# A Nanobody Against PTPN20: Substitutions at the Interface

The target is human tyrosine-protein phosphatase non-receptor type 20 (PTPN20): IMQEFMALELKNLPGEFNSGNQPSNREKNRYRDILPYDSTRVPLGKSKDYINASYIRIVNCGEEYFYIATQGPLLSTIDDFWQMVLENNSNVIAMITREIEGGIIKCYHYWPISLKKPLELKHFRVFLENYQILQYFIIRMFQVVEKSTGTSHSVKQLQFTKWPDHGTPASADSFIKYIRYARKSHLTGPMVVHCSAGIGRTGVFLCVDVVFCAIVKNCSFNIMDIVAQMREQRSGMVQTKEQYHFCYDIVLEV

The starting binder is a 124-residue nanobody: QVQLVETGGGLVQPGGSLRLSCTASGFTFSSYRMNWVRQAPGKGLEWLSGISSSGGSTDYADSVKGRFTISRDNAKNTLYLQMNSLQPDDTAVYFCAKEGRWTPWSATEYFDSWGQGTQVTVSS

Co-folded model of the target and the binder:
């Protein structure tokens, strides 16, 4: 396992980060050194405007799995985030972080606070229709209304709330339930997955989701290959050796 | 046919106590983790507590930890929730919920069976 992780770390991947490094886009990045590749970044609108987000396509056993891996939204990028979700027709957002962890802001609260008052954005209005607070995650149902047309789009957000401040969850069971519930909820578009930076916990989620889909279909899988595919499309996916090991730990509990 | 019937709700003053019961039938009660969930007026569902199939392990939401105690009697097919130090914020319909037997290859609802609920009102 450690030899595999070190081999992934040593692999020299070609790719450029020109869009994320433009002066006008630097304030749109939560972390200055965690950027999407130009070739796989998610464009906004016809002008192909910038958001710190990457398309991820994972192929296993002839099956394709599509995701958007992204950072936790900033106050200044909330409109961009919802635009991305709608333009890609995504119905699931998997959020693998609390808003504040260890006194540090990891992700801005980008959704309506209550059932009564919608979130007003430049081009959209976001309603919280209902929510369920479960032991390990929160389910939120949103309706997103485009102001100009009145067209609405349903989005389910699943926020995992029990990732520890340091390391990985002691019990894999809670995270497995979360991932499978997210997969069950998927209907349209790429699944939007984020944590704080959009590479660590996000990478674990994508890897394990593909593995469990393979298990359900009685197909083979290779965790190193899955992570290698992700890293070609967003730099540094599965950020630490502990996270990489956790991908194996989760699978072995099956 | 799975049936879960909650009883023991009612009106209580702040600081008071209530004990809820849930009688289960139509499944092997001792084989499943059981939970208490509530829904306050105009609010979403909130998980409160869970107990392992044997009763050996319990979990609580932070909002009720130290005030509520979950227990079960597998011989009587009954789940309990002892609620102490009740406050107006605890006003809700309380439900007994059966957690689905989850497997990696079979995704079902998080709770696959619910009771009709029992009303708890905390007011002076």
């Amino acid at each position: 396992i450690m030899q595999e992780f070190m081999a992934l770390e040593l692999k020299n991947l070609p790719g450029e980060f020109n869009s994320g490094n433009q002066p006008s886009n630097r304030e749109k990045n939560r972390y200055r050194d965690i950027l999407p590749y130009d070739s796989t970044r998610v464009p906004l609108g016809k002008s192909k405007d910038y958001i710190n987000a990457s398309y991820i396509r994972i192929v296993n056993c002839g099956e394709e799995y599509f995701y958007i891996a992204t950072q936790g939204p900033l106050l200044s990028t909330i409109d961009d985030f919802w635009q991305m979700v709608l333009e890609n027709n995504s119905n699931v957002i998997a959020m693998i972080t609390r808003e504040i962890e260890g006194g540090i802001i990891k992700c801005y609260h980008y959704w309506p606070i209550s059932l009564k008052k919608p979130l007003e954005l430049k081009h959209f209005r976001v309603f919280l229709e209902n929510y369920q607070i479960l032991q390990y995650f929160i389910i939120r149902m949103f309706q997103v209304v485009e102001k100009s047309t009145g067209t609405s789009h349903s989005v389910k957000q699943l926020q995992f709330t029990k990732w520890p401040d340091h390391g990985t969850p002691a019990s894999a069971d809670s995270f497995i339930k979360y991932i499978r519930y997210a997969r069950k909820s998927h209907l349209t578009g790429p699944m939007v997955v984020h944590c704080s930076a959009g590479i660590g916990r996000t990478g674990v989620f994508l890897c394990v989701d593909v593995v469990f889909c393979a298990i359900v279909k009685n197909c083979s899988f290779n965790i190193m290959d899955i992570v290698a595919q992700m890293r070609e499309q967003r730099s540094g996916m599965v950020q630490t050796k502990e996270q990489y090991h956790f991908c194996y730990d989760i699978v072995l509990e099956v | 046919q799975v049936q879960l019937v909650e009883t023991g709700g009612g009106l209580v003053q702040p600081g008071g106590s209530l004990r809820l019961s849930c009688t289960a039938s139509g499944f092997t009660f001792s084989s499943y983790r059981m939970n208490w969930v509530r829904q306050a007026p105009g609010k979403g569902l909130e998980w409160l507590s869970g107990i392992s199939s044997s009763g050996g392990s319990t979990d609580y939401a932070d909002s009720v930890k130290g005030r509520f105690t979950i227990s079960r009697d597998n011989a009587k097919n009954t789940l309990y929730l002892q609620m102490n130090s009740l406050q107006p914020d605890d006003t809700a319909v309380y439900f007994c919920a059966k957690e689905g037997r989850w497997t990696p290859w079979s995704a079902t609802e998080y709770f696959d069976s619910w009771g009709q609920g029992t009303q708890v009102t905390v007011s002076s």

Numbering is sequential along each chain and follows no antibody scheme.

The site has two parts. One is a target strand and adjoining loop, from Tyr131 to Phe137. The binder's framework residues Gly44, Leu45 and Trp47 hydrogen-bond to the strand through their backbone, while its Arg33 (CDR1) and Asp59 (CDR2) bond to target Gln135. The other is a largely helical surface facing CDR3, with basic residues (Lys177, Arg180, Lys184) and a hydrophobic patch (Phe212, Ile215, Val216, Val254).

All structures and binding effects described here are computed, not measured. Each mutant is made from, and compared with, the best design so far, called the parent.

## 1. Serine in place of Arg33, threonine in place of Trp105

The binder bearing these substitutions is predicted to hold the target about as well as the parent. Ser33 gives up the hydrogen bond to target Gln135, while Thr105 rests against target Val216, which the tryptophan only grazes. Among other shifts, binder Glu99 loses its salt bridge to target Lys177, and binder Ala107 gains a backbone hydrogen bond to target Lys184. Gains and losses may offset each other, and the parent is retained.

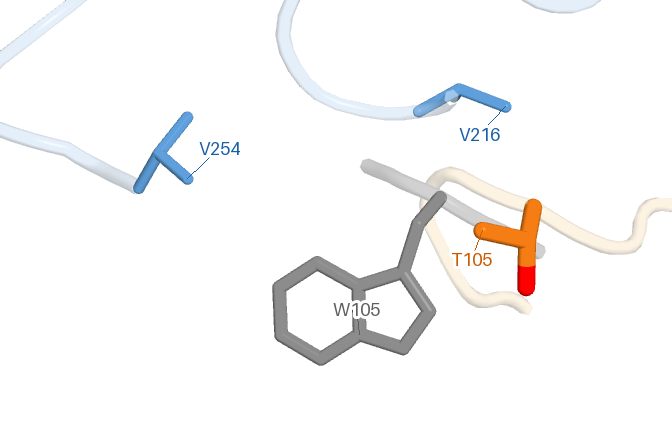
Threonine (orange) in place of binder Trp105 (gray), with target Val216 and Val254 in blue. The close-ups each come from a single predicted structure, whose polar contacts are dashed; only those that persist from model to model count as bonds in the text.

## 2. Glutamate in place of Asp59, histidine in place of Tyr110

With this pair in place, the binder is expected to bind far worse. In the parent, Asp59 bonds to target Gln135, and Tyr110 lies against target Leu134 and Phe137. The mutant cannot be placed reliably on the target, so its contacts are unknown. A longer acid or a smaller, more polar ring could each disturb the fit, and their effects cannot be separated. Neither is kept.

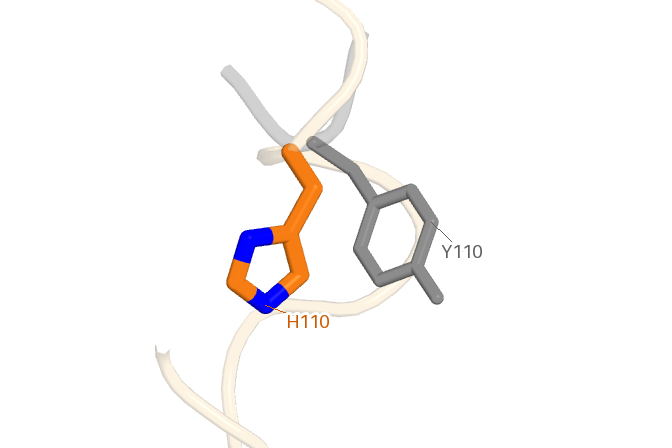
Histidine in place of binder Tyr110, with the parent overlaid on the mutant's pose.

## 3. Glutamate in place of Asp59, glutamine in place of Glu99

Adding these substitutions makes predicted binding much weaker, and the parent stands. Both alter polar contacts: binder Asp59 with target Gln135, and binder Glu99 with target Lys177. Glutamine keeps the size of glutamate but lacks the charge that complements lysine. No dependable model of the complex emerges, and this mutant alone cannot apportion the loss.

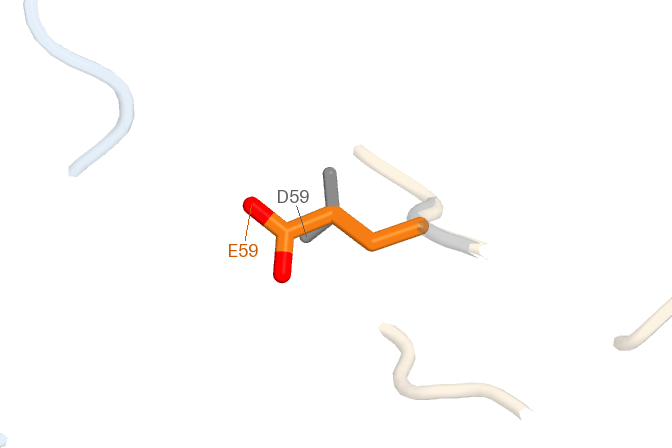
Glutamate in place of binder Asp59, with the parent overlaid on the mutant's pose.

## 4. Tyrosine in place of Trp105, aspartate in place of Glu109

This mutant is predicted to stick to the target better than the parent, and it becomes the new parent. Tyr105 skims target Ile215 and Val216, much as tryptophan skims Val216 and Val254. Asp109 preserves the salt bridge to target Lys184. A shorter acid may sacrifice less flexibility in forming that bridge, but the contacts do not explain the gain or assign it to either substitution.

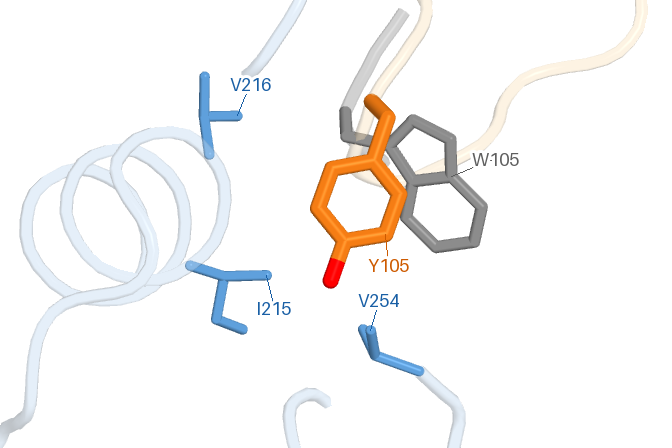
Tyrosine in place of binder Trp105, with target Ile215, Val216 and Val254.

## 5. Leucine in place of Pro104, proline in place of Thr108

With these two changes, the binder is expected to bind better, and both are carried forward. Pro104 contacts only target Val254. Leu104 also reaches target Arg180, Phe212, Ile215 and Val216, and makes a backbone hydrogen bond to Arg180. Pro108 makes a backbone hydrogen bond to target Lys184, which threonine scarcely reaches. Binder Tyr105 also settles onto target Val216, and binder Ala107 bonds to target Lys184.

Leucine plausibly covers the hydrophobic patch more fully while proline steadies the loop, although neither is tested alone.

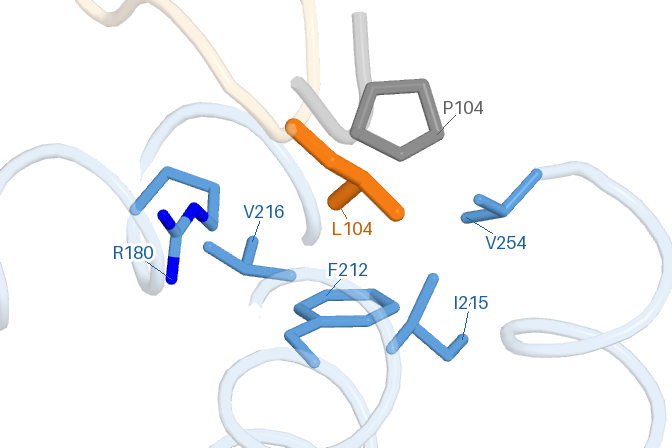
Leucine in place of binder Pro104, with target Arg180, Phe212, Ile215, Val216 and Val254.

## 6. Glutamine in place of Glu99

This substitution is computed to weaken binding greatly and is not kept. The parent's Glu99 forms a salt bridge with target Lys177, whereas the mutant has no trustworthy bound position. Because the two side chains have nearly the same shape, the missing charge is the likely cause. This change alone could account for the result of mutant 3.

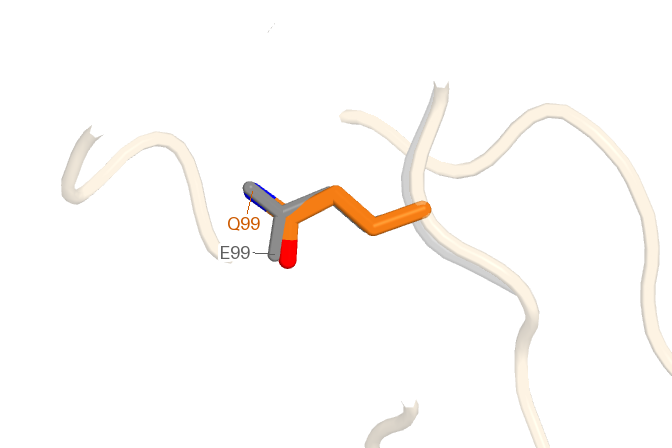
Glutamine in place of binder Glu99, with the parent overlaid on the mutant's pose.

## 7. Tyrosine in place of Phe111

The binder bearing Tyr111 is predicted to bind about as well as the parent. Either ring lies against target Leu134, and the added hydroxyl shows no hydrogen bond to the target. A new contact between binder Glu46 and target Ile133 brings no evident benefit. The ring appears to be the useful part, and phenylalanine stays.

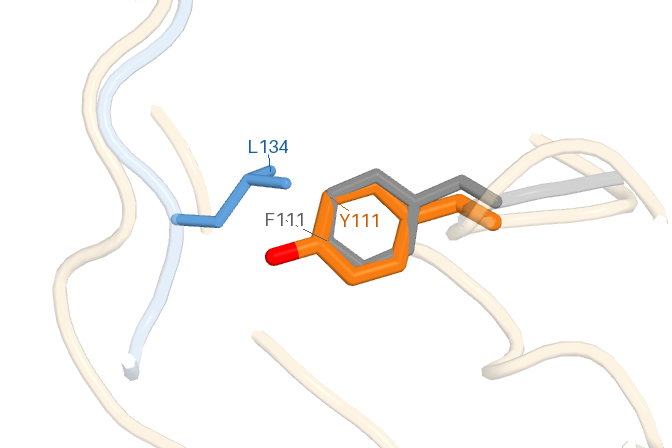
Tyrosine in place of binder Phe111, with target Leu134.

## 8. Tryptophan in place of Ala107

With Trp107 in place, modelled binding is about the same. Alanine leans on target Lys184; tryptophan lies instead against target Arg180 and Tyr181, keeping the backbone hydrogen bond to Lys184. Binder residues 108 to 110 gain backbone hydrogen bonds to target Tyr181, but binder Leu104 loses its bond to target Arg180. The large ring seems to trade one set of contacts for another, and the parent is unchanged.

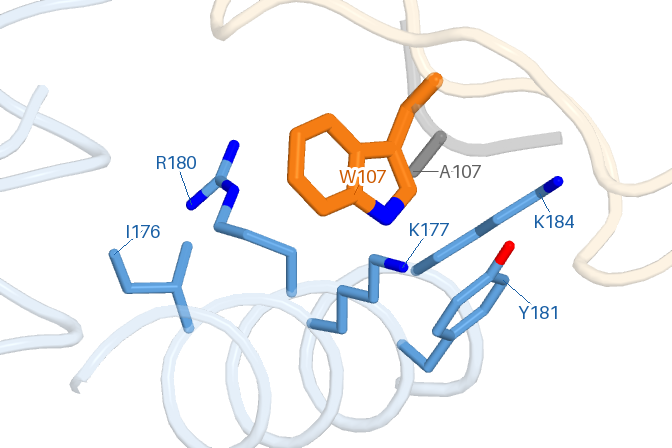
Tryptophan in place of binder Ala107, with target Ile176, Lys177, Arg180, Tyr181 and Lys184.

## 9. Lysine in place of Tyr105

Adding Lys105 is expected to make binding far weaker, so tyrosine stays. The parent's ring rests on target Val216, while the mutant's placement is too uncertain to interpret. Tryptophan, threonine and tyrosine, all uncharged, are accommodated here in earlier designs. A positive charge probably suits neither the hydrophobic patch nor the nearby target Arg180.

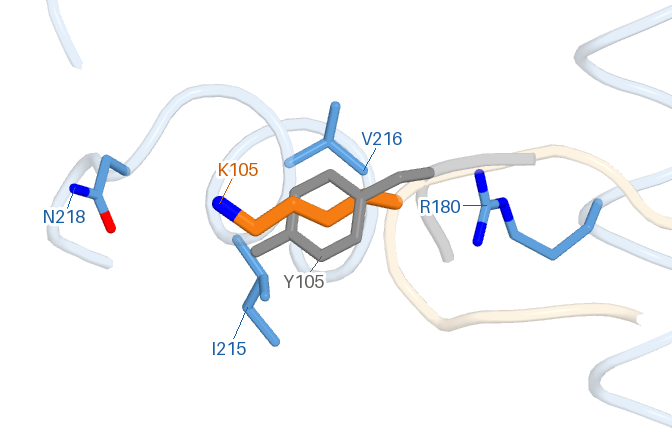
Lysine in place of binder Tyr105, with target Arg180, Ile215, Val216 and Asn218.

## 10. Aspartate in place of Ala107

The Asp107 mutant is predicted to hold the target about as well as the parent, which is retained. A salt bridge to target Lys184 replaces alanine's packing and backbone hydrogen bond with that residue. Binder Pro108 and Tyr110 gain contacts with target Lys184 and Tyr136, respectively, but binder Leu104 loses its bond to target Arg180 and its contact with Val254. The new charge pair may merely compensate for a less well seated leucine.

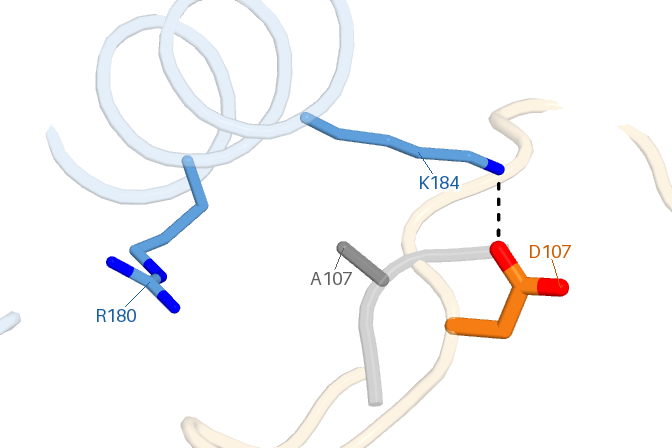
Aspartate in place of binder Ala107, with target Arg180 and Lys184.

## 11. Leucine in place of Ala107

With Leu107 in place, the binder is expected to bind slightly better, and it becomes the parent. Leucine keeps alanine's contacts with target Lys184 and adds packing against target Arg180. Binder Pro108 and Tyr110 gain backbone hydrogen bonds to target Tyr181, against which Tyr110 now also rests. Leucine probably suits the aliphatic stems of the basic side chains and, unlike tryptophan or aspartate, it leaves binder Leu104 bonded to target Arg180.

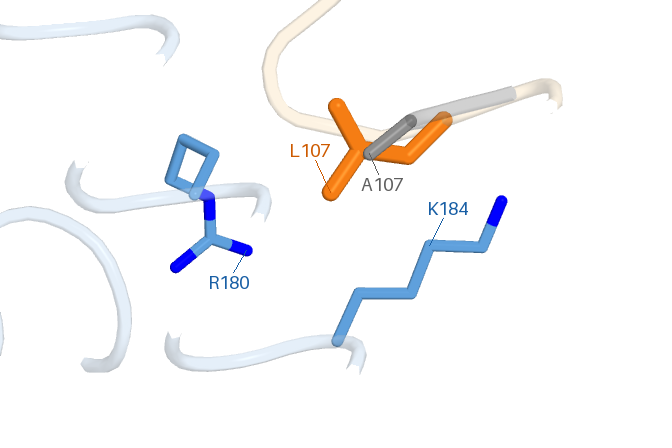
Leucine in place of binder Ala107, with target Arg180 and Lys184.

## 12. Arginine in place of Tyr110

Introducing Arg110 makes computed binding much weaker, and the change is dropped. The parent's Tyr110 spans both parts of the site, touching target Leu134, Phe137, Lys177 and Tyr181. The mutant yields no reliable bound structure. Arginine presumably replaces the aromatic packing poorly while bringing a positive charge close to target Lys177. Mutant 2 fits a need for tyrosine's packing too, although it carries a second change.

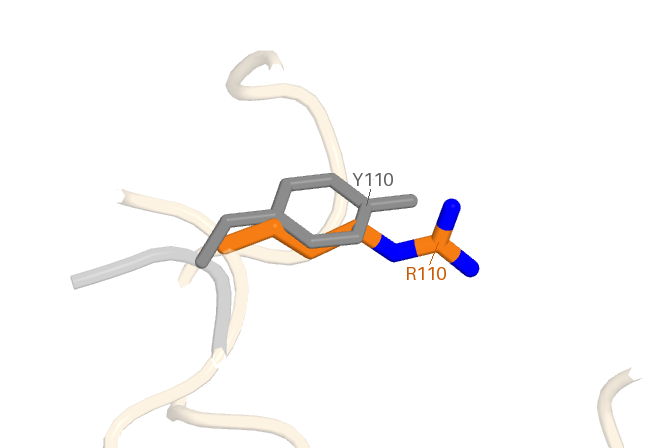
Arginine in place of binder Tyr110, with the parent overlaid on the mutant's pose.

## 13. Asparagine in place of Asp59

The binder bearing Asn59 is predicted to stick far less well than the parent, so aspartate stays. Asparagine still touches target Gln135 but no longer hydrogen-bonds to it, and binder Arg33 loses its own bond to that glutamine. Farther away, binder Trp102 loses contact with target Ile176, and binder Leu104 its bond to target Arg180. The carboxylate may organize a polar network around Gln135 that a neutral amide cannot sustain.

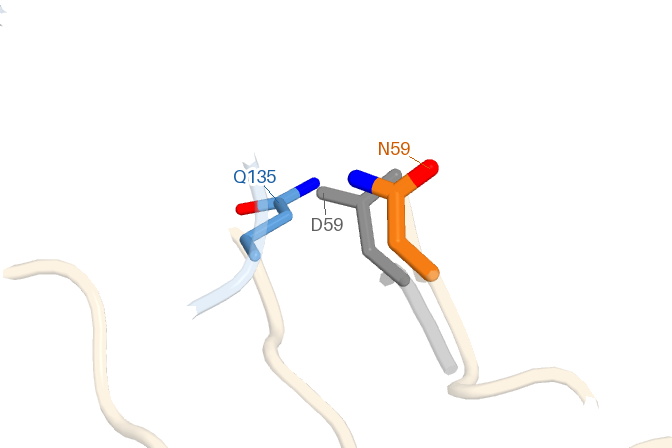
Asparagine in place of binder Asp59, with target Gln135.

## 14. Valine in place of Glu99

With Val99 in place, the binder is expected to bind far worse, and the parent stands. Short, nonpolar valine cannot reproduce glutamate's salt bridge to target Lys177, and the mutant's position on the target is unresolved. Since glutamine fares similarly, the common cause is probably the loss of negative charge.

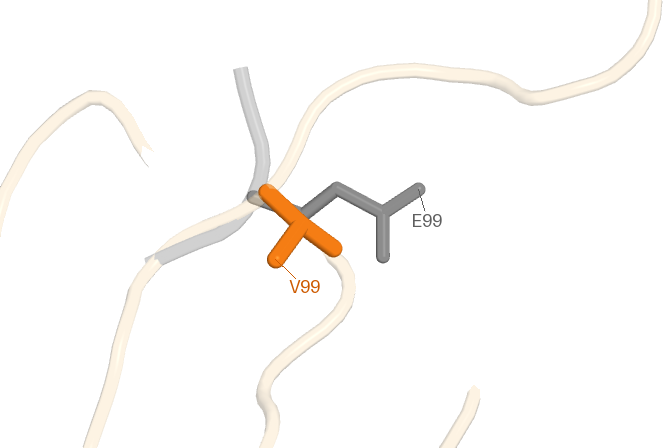
Valine in place of binder Glu99, with the parent overlaid on the mutant's pose.

## The resulting design

Mutant 11 ranks highest in the series, with far better predicted binding than the start: QVQLVETGGGLVQPGGSLRLSCTASGFTFSSYRMNWVRQAPGKGLEWLSGISSSGGSTDYADSVKGRFTISRDNAKNTLYLQMNSLQPDDTAVYFCAKEGRWTLYSLPDYFDSWGQGTQVTVSS

It differs from the starting binder by Leu104, Tyr105, Leu107, Pro108 and Asp109, all in CDR3, and its interface is modelled with confidence.

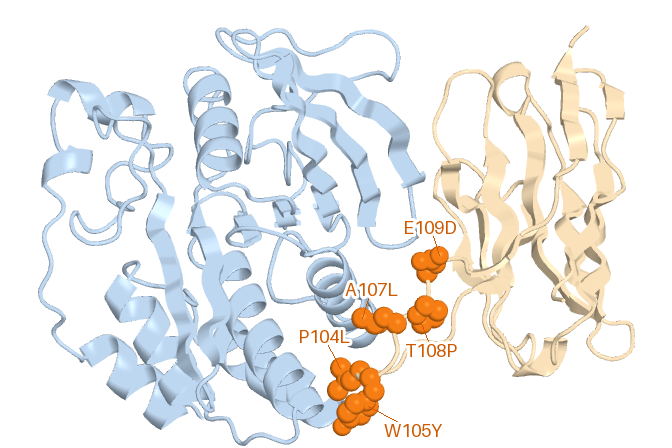
The whole final complex, with the target pale blue, the binder pale orange and the side chains that differ from the start as orange spheres.

## What this target wants from a binder

Along the target strand, the modelled interface rests on backbone hydrogen bonds from binder Gly44, Leu45 and Trp47. The predictions strongly favor aspartate at binder position 59, facing target Gln135, and glutamate at 99, facing target Lys177. They also favor tyrosine at 110 to bridge the two parts of the site, while phenylalanine or tyrosine serves at 111.

On the helical surface, the favored binder sets Trp102 against target Ile176 and Lys177, and Leu104 and Tyr105 on the hydrophobic patch. Its Pro108 and Asp109 engage target Lys184. The preferences at 104, 105, 108 and 109 come from paired substitutions, so their individual shares are uncertain. Binder position 107 is tolerant, with a slight edge for leucine.

The predictions argue against neutralizing the binder's acids at 59 or 99, even with amides of matching shape, and against putting basic side chains at 105 or 110.